Substitutions in a nanobody against an Actinoplanes anti-anti-sigma factor

Target, anti-anti-sigma factor from Actinoplanes: MPGSRLHVRSRHTWIGGFRIAVVQVSGDVDADGVQVLRAALLHALGRDAVVRCDLSGVGFFGAAGANTLAAAGLQAVEAGRRLELCGVHGVTRRVLVIAGLDRVLPIVE

Starting nanobody, numbered sequentially along the chain: DVQLVESGGGLVQPGGSLRLSCAASESISNIPISAWYRQGPGEQRELVAVILLGGFTYYADSVKGRFTISRDNAKNMVYLLMSNLRPEDTAVYYCNRNFGVPWGQGTQVTVSS

Backbone model:
């Protein structure tokens, strides 16, 4: 499909008694949908000390996605919070490496 | 550690332009994230603009269309070109790299009629 619409779903999980916000992303992360992702990440970072962005459901991922993750990561640091990535694969990993974000954002799993 | 020095601030009338500079103590060609922040009187520091290694850029909504971030790897410089300045843009402007780099002294931008 040329444009799987970006869908973002938030949930919580518990690790060692600590609550972690999980922002699950599916579909294409492009300029048209990326503001939904940005809003979800910033909302979660305003409520939770650790936010995990799950990219496992992402099809397309480009510059708009990389920029959004970088900006959210910078804002997390300003707030004393943590943004982590998981489900990083294929094209998503390649774009993160090109942008250098794999060296500065925690990727877990 | 990369040391950063901001410059280029000053007093400017509304509608005016300024170019801020951020000089790095070492090569920026391998620095994934370069960013400009600002802090107005009595306010929290806010992110203004970001540029990544791939040349990807991000702008806060309040400055989108008026500000341009760029980098010059040969000169180890990151720039913020500010156009159509407004009194609300009055702040101390800081540059920073990657998470956790200590803040510099910043450069004051004052927009007043």
């Amino acid at each position: 499909m040329p444009g799987s619409r970006l869908h973002v779903r938030s949930r919580h999980t518990w690790i060692g008694g600590f609550r972690i916000a999980v922002v699950q992303v599916s579909g294409d992360v492009d300029a048209d949908g990326v503001q939904v992702l940005r809003a979800a990440l910033l909302h979660a970072l305003g409520r939770d000390a650790v936010v995990r962005c799950d990219l496992s459901g992402v099809g397309f991922f480009g510059a708009a996605g990389a920029n959004t993750l970088a900006a959210a990561g910078l804002q997390a640091v300003e707030a004393g919070r943590r943004l982590e990535l998981c489900g990083v694969h294929g094209v998503t990993r390649r774009v993160l490496v090109i942008a250098g974000l794999d060296r500065v954002l925690p990727i877990v799993e | 550690d990369v040391q950063l020095v901001e410059s280029g601030g000053g007093l400017v009338q509304p509608g005016g332009s300024l170019r801020l500079s951020c000089a790095a103590s070492e090569s920026i060609s391998n620095i994934p994230i370069s960013a400009w922040y600002r802090q107005g009187p009595g306010e929290q520091r806010e992110l203004v603009a970001v540029i990544l290694l791939g040349g990807f850029t991000y702008y806060a909504d309040s400055v989108k269309g008026r500000f341009t971030i760029s980098r010059d790897n040969a000169k180890n410089m990151v720039y913020l070109l500010m156009s159509n300045l407004r009194p609300e843009d009055t702040a101390v402007y800081y540059c920073n790299r990657n998470f956790g780099v200590p803040w510099g002294q910043g450069t004051q931008v004052t927009v007043s009629s």

All structures and binding changes here are computational predictions, unconfirmed by measurement.

1. A35D, in the nanobody's CDR1, is predicted to weaken binding. A35 only grazes the target's L74, and the aspartate candidate cannot be placed reliably on the target. Putting a charge beside that leucine is probably costly, so A35 stays.

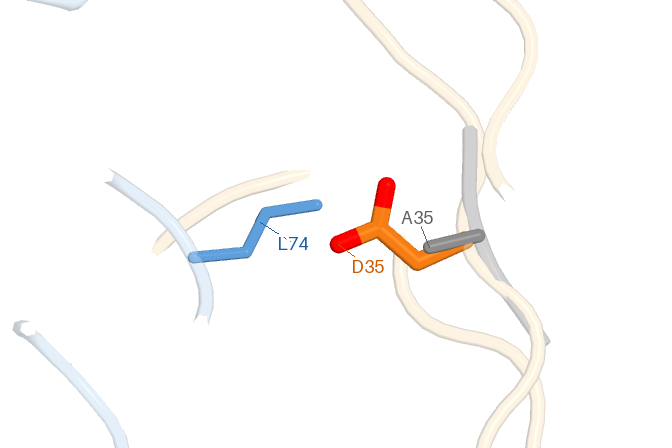
A35D, overlaid on the earlier pose, beside target L74, with the old side chain in gray, the new in orange and the target in blue. In every panel, a dashed line is a polar contact in that particular model; the text goes by what most predictions agree on, which may be fewer bonds.

2. Relative to the starting sequence, N30D in CDR1 and G54H in CDR2 together seem to favor complex formation. N30 hardly reaches target R103, whereas D30 makes a backbone hydrogen bond to it, and H54 rests against target I98, which glycine only brushed. Nearby, the binder's L53 gains target G100 while its I33 loses target L101. Either substitution could be responsible, and both enter the working design.

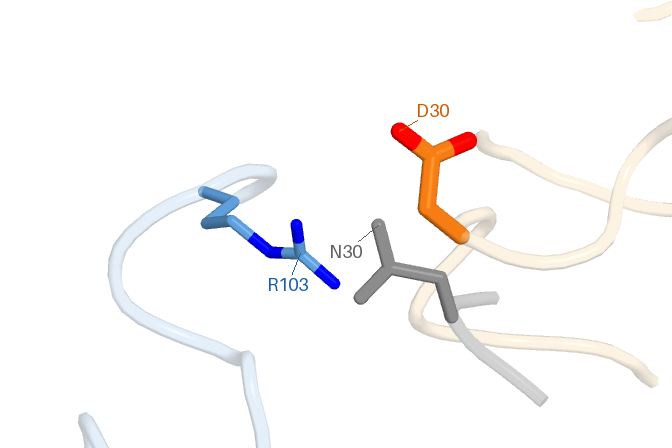
N30D with target R103.

3. For F99M, in CDR3, predicted affinity is essentially unaltered. Methionine keeps the phenylalanine's contacts with target G73, L74, V77 and V104 but lets go of L105. The binder's Y37 and W103 pick up target E78, while its Y58 loses a hydrogen bond to target R38. These changes may cancel, and F99 is retained.

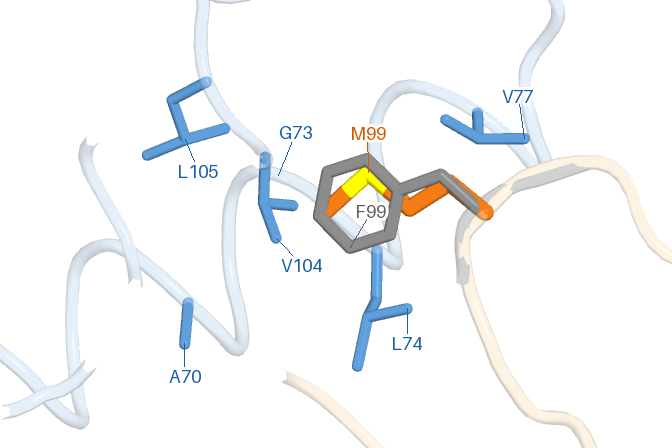
F99M among target A70, G73, L74, V77, V104 and L105.

4. T57H, in CDR2, improves modelled binding. Both residues make a backbone hydrogen bond to target N67, and the new contact comes from the neighboring F56, which now also meets N67. The benefit may therefore be indirect, through the way the loop sits. H57 joins the working design.

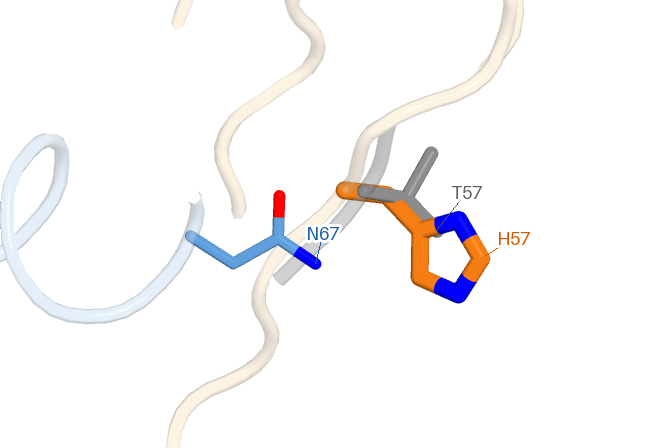
T57H beside target N67.

5. Against the working design, H57E is predicted to disfavor complex formation strongly. The backbone hydrogen bond to target N67 survives, so the contacts do not explain the drop. A negative charge may be poorly tolerated where threonine and histidine are accepted. H57 stays.

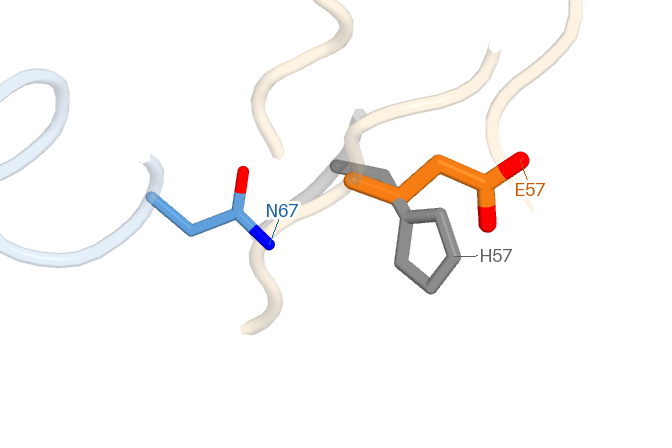
H57E beside target N67.

6. With Y58V, also in CDR2, computed affinity is severely compromised. The tyrosine hydrogen-bonds to target R38 and lies against both R38 and A71. Valine touches only N67, which the binder's F56 now loses. A short, branched side chain presumably cannot replace the ring's reach or its hydroxyl, and Y58 is kept.

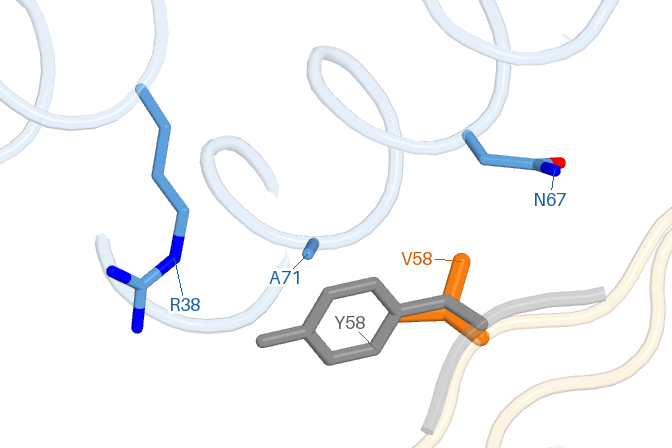
Y58V with target R38, N67 and A71.

7. I33W, in CDR1, is expected to weaken binding greatly. Isoleucine contacts target L74, and tryptophan reaches V104 as well, so lost contact is not the explanation. The indole may be too bulky to sit comfortably between them. The working design is unchanged.

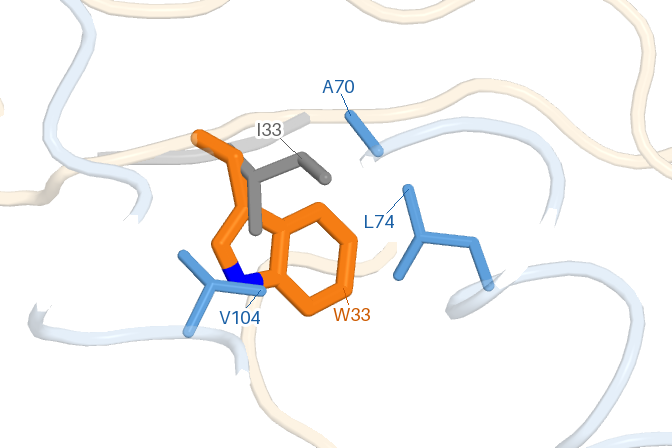
I33W near target A70, L74 and V104.

8. In the model, I33L favors complex formation. Leucine spans target L74 and V104 just as tryptophan did, but at the size of isoleucine. The binder's N98 also gains target V104, and its W103 gains target E78. This hydrophobic site seems to reward a well-shaped aliphatic side chain over sheer volume, and L33 is carried forward.

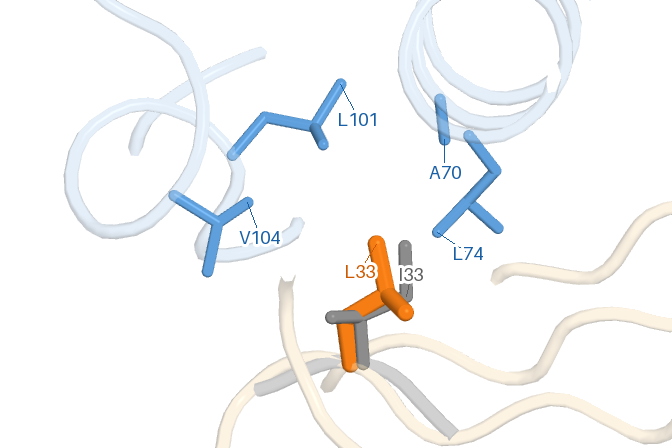
I33L among target A70, L74, L101 and V104.

9. For P32S in CDR1 with Y58N in CDR2, predicted affinity falls sharply. In the working design P32 sits against target G100, R103 and V104, and Y58 against A71. The candidate has no dependable placement, so its contacts cannot be read. Trading both rings for small polar groups plausibly removes support at separate parts of the interface, but their shares are unknown. Neither is kept.

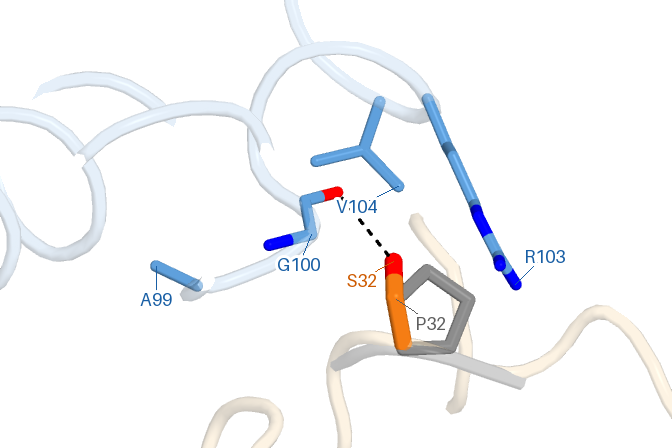
P32S with target A99, G100, R103 and V104.

10. L53F in CDR2 and F99W in CDR3 together weaken computed binding substantially. F53 preserves the leucine's main-chain hydrogen bond to target A99 and its contacts with A99 and G100, and adds R103. W99 holds target V77 and V104 but gives up G73, L74 and L105, while the binder's P32 and N98 both lose V104. That pattern suggests tryptophan fits badly, although L53F may contribute. Both are dropped.

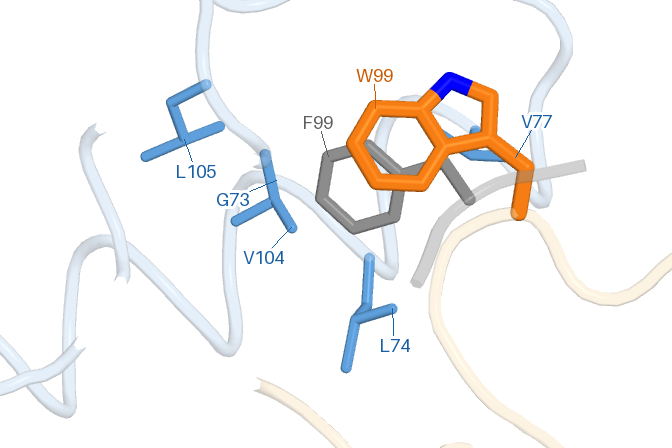
F99W among target G73, L74, V77, V104 and L105.

11. Relative to the working design, L53Y with H57R, both in CDR2, appears in the model to disfavor the complex heavily. The original residues make backbone hydrogen bonds to target A99 and N67, respectively, but the candidate's position on the target is too uncertain to tell what becomes of them. Either larger side chain might disturb the loop, and neither is adopted.

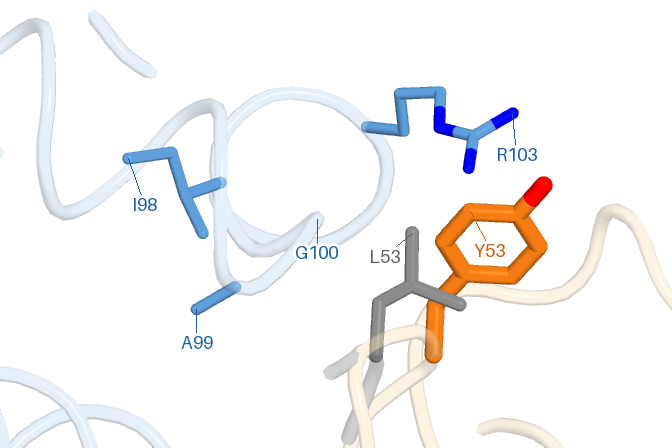
L53Y, overlaid on the earlier pose, near target I98, A99, G100 and R103.

12. For L52M, in CDR2, expected affinity is about the same. Leucine touches target A70 and A99, and the longer, more flexible methionine extends to N67 and L101 too, while the binder's F56 loses N67. The site seems to accommodate either hydrophobic residue, and the working design keeps L52.

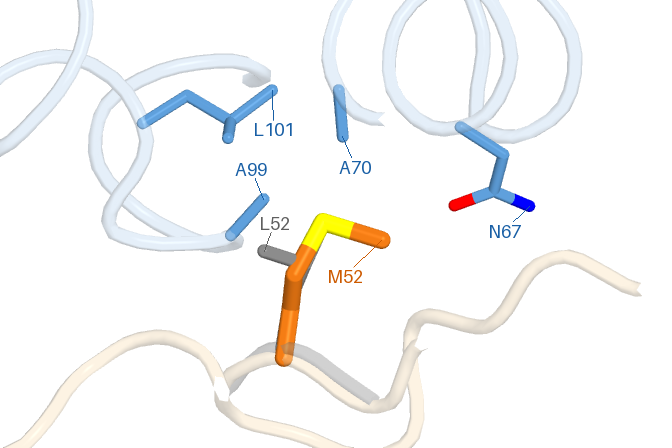
L52M with target N67, A70, A99 and L101.

13. P32S combined with L53K is predicted to weaken binding considerably. S32 hydrogen-bonds to the backbone of target G100 but loses the proline's contacts with R103 and V104. K53 retains the leucine's interactions with target A99 and G100, yet brings a positive charge close to R103. The binder's Y37 and W103 also part from target E78. Lost packing and charge repulsion are both plausible causes, and the pair is set aside.

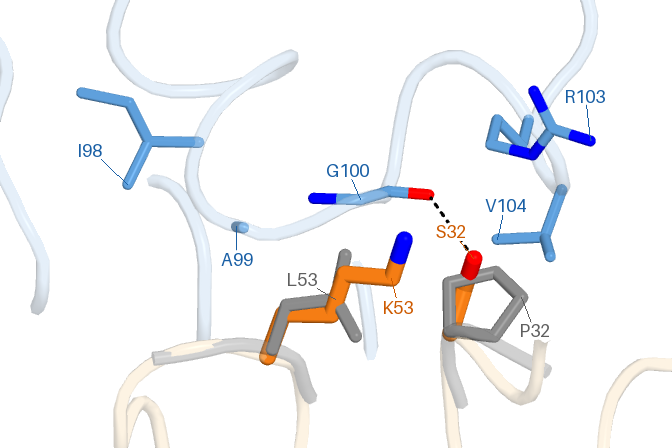
L53K and P32S near target I98, A99, G100, R103 and V104.

14. Together, the CDR2 substitutions L53I and F56Y seem to disfavor the modelled complex strongly. L53 rests on target A99 and G100, while F56 covers A63, A66, N67, V95, I98 and A99. No credible arrangement emerges for the candidate. A hydroxyl might be unwelcome on that mostly nonpolar patch, or branching next to the backbone might unsettle position 53. L53 and F56 remain.

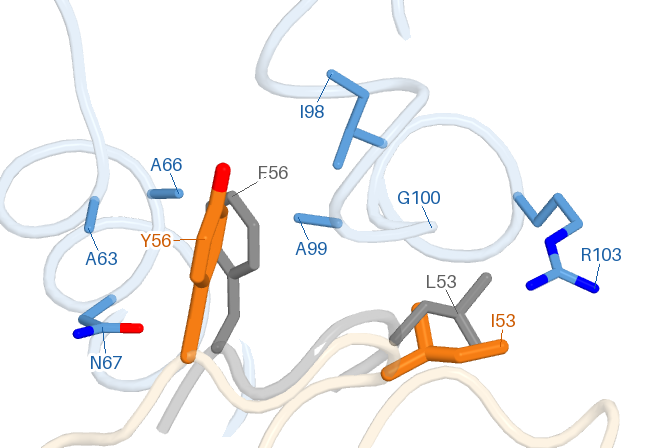
F56Y and L53I with target A63, A66, N67, I98, A99, G100 and R103.

15. With H54S and F56Y, both in CDR2, predicted affinity is badly compromised. Serine still touches target I98, as histidine did, but Y56 keeps only A63, A66 and A99, losing N67, V95 and I98. The binder's L53 loses its hydrogen bond to target A99 and its contact with G100, and the binder's N98 leaves target V104. Both candidates carrying Y56 fare poorly, which casts suspicion on the hydroxyl without isolating it. Neither substitution is kept.

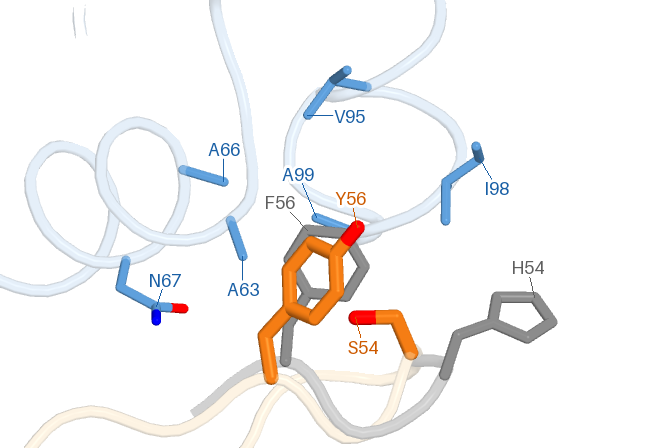
F56Y and H54S among target A63, A66, N67, V95, I98 and A99.

16. L52M and F99M together improve predicted binding. M52 again adds target N67 and L101 to A70 and A99, and M99 now keeps all of the phenylalanine's partners, including L105. The binder's F56 loses target N67, and its N98 loses target V104. Each methionine was roughly neutral alone, though F99M was tried before H57 and L33 were present, so the gain may reflect the pairing or the changed background. Both are carried forward.

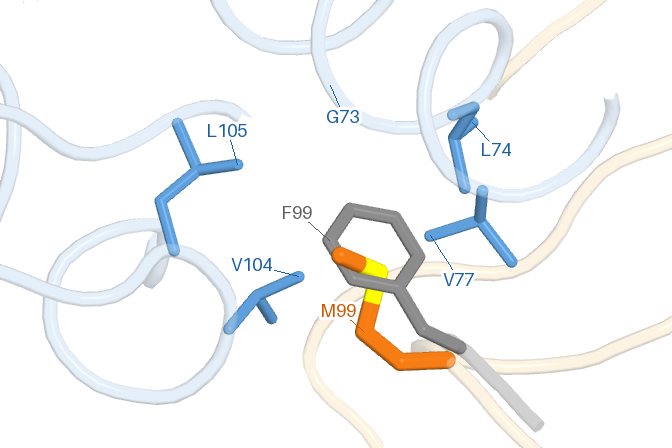
F99M among target G73, L74, V77, V104 and L105.

The best design overall carries N30D, I33L, L52M, G54H, T57H and F99M. It is predicted to bind far better than the starting nanobody, with a confidently modelled interface.

Final sequence: DVQLVESGGGLVQPGGSLRLSCAASESISDIPLSAWYRQGPGEQRELVAVIMLHGFHYYADSVKGRFTISRDNAKNMVYLLMSNLRPEDTAVYYCNRNMGVPWGQGTQVTVSS

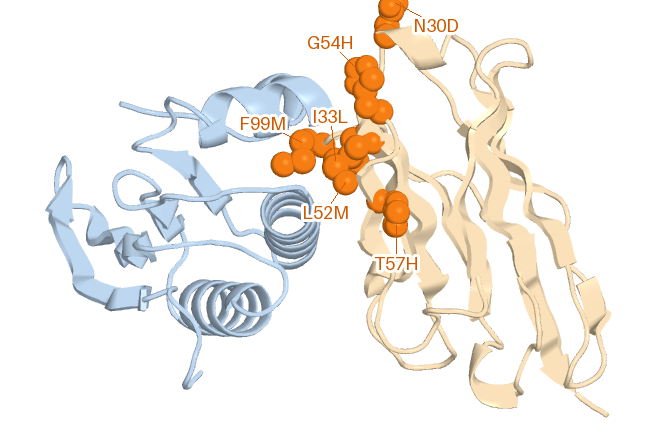
The final complex, with the target in pale blue, the binder in pale orange and the substituted side chains as orange spheres.

On this largely helical target surface, the predictions favor moderately sized hydrophobic side chains at the center. The binder's L33 and M99 cover target L74 and V104, helped at L74 by its L47 and V50, while M52 reaches target A70, A99 and L101. Phenylalanine appears to suit binder position 56, over the patch from target A63 and A66 to V95 and I98. P32 and L53 are worth preserving around target G100, although they were only ever replaced alongside other residues.

Around that core, the predictions favor polar partners: the binder's D30 at target R103, H54 at the I98 backbone, H57 at N67 and Y58 at R38. Its framework residues R45 and D61 add salt bridges to target E78 and R38, respectively.

They argue against an acidic residue at binder position 35 or 57, tryptophan at 33 and valine at 58. On the weaker evidence of paired substitutions, they also discourage tryptophan at 99, tyrosine at 56, serine at 32 and a positive charge at 53, next to the target's R103.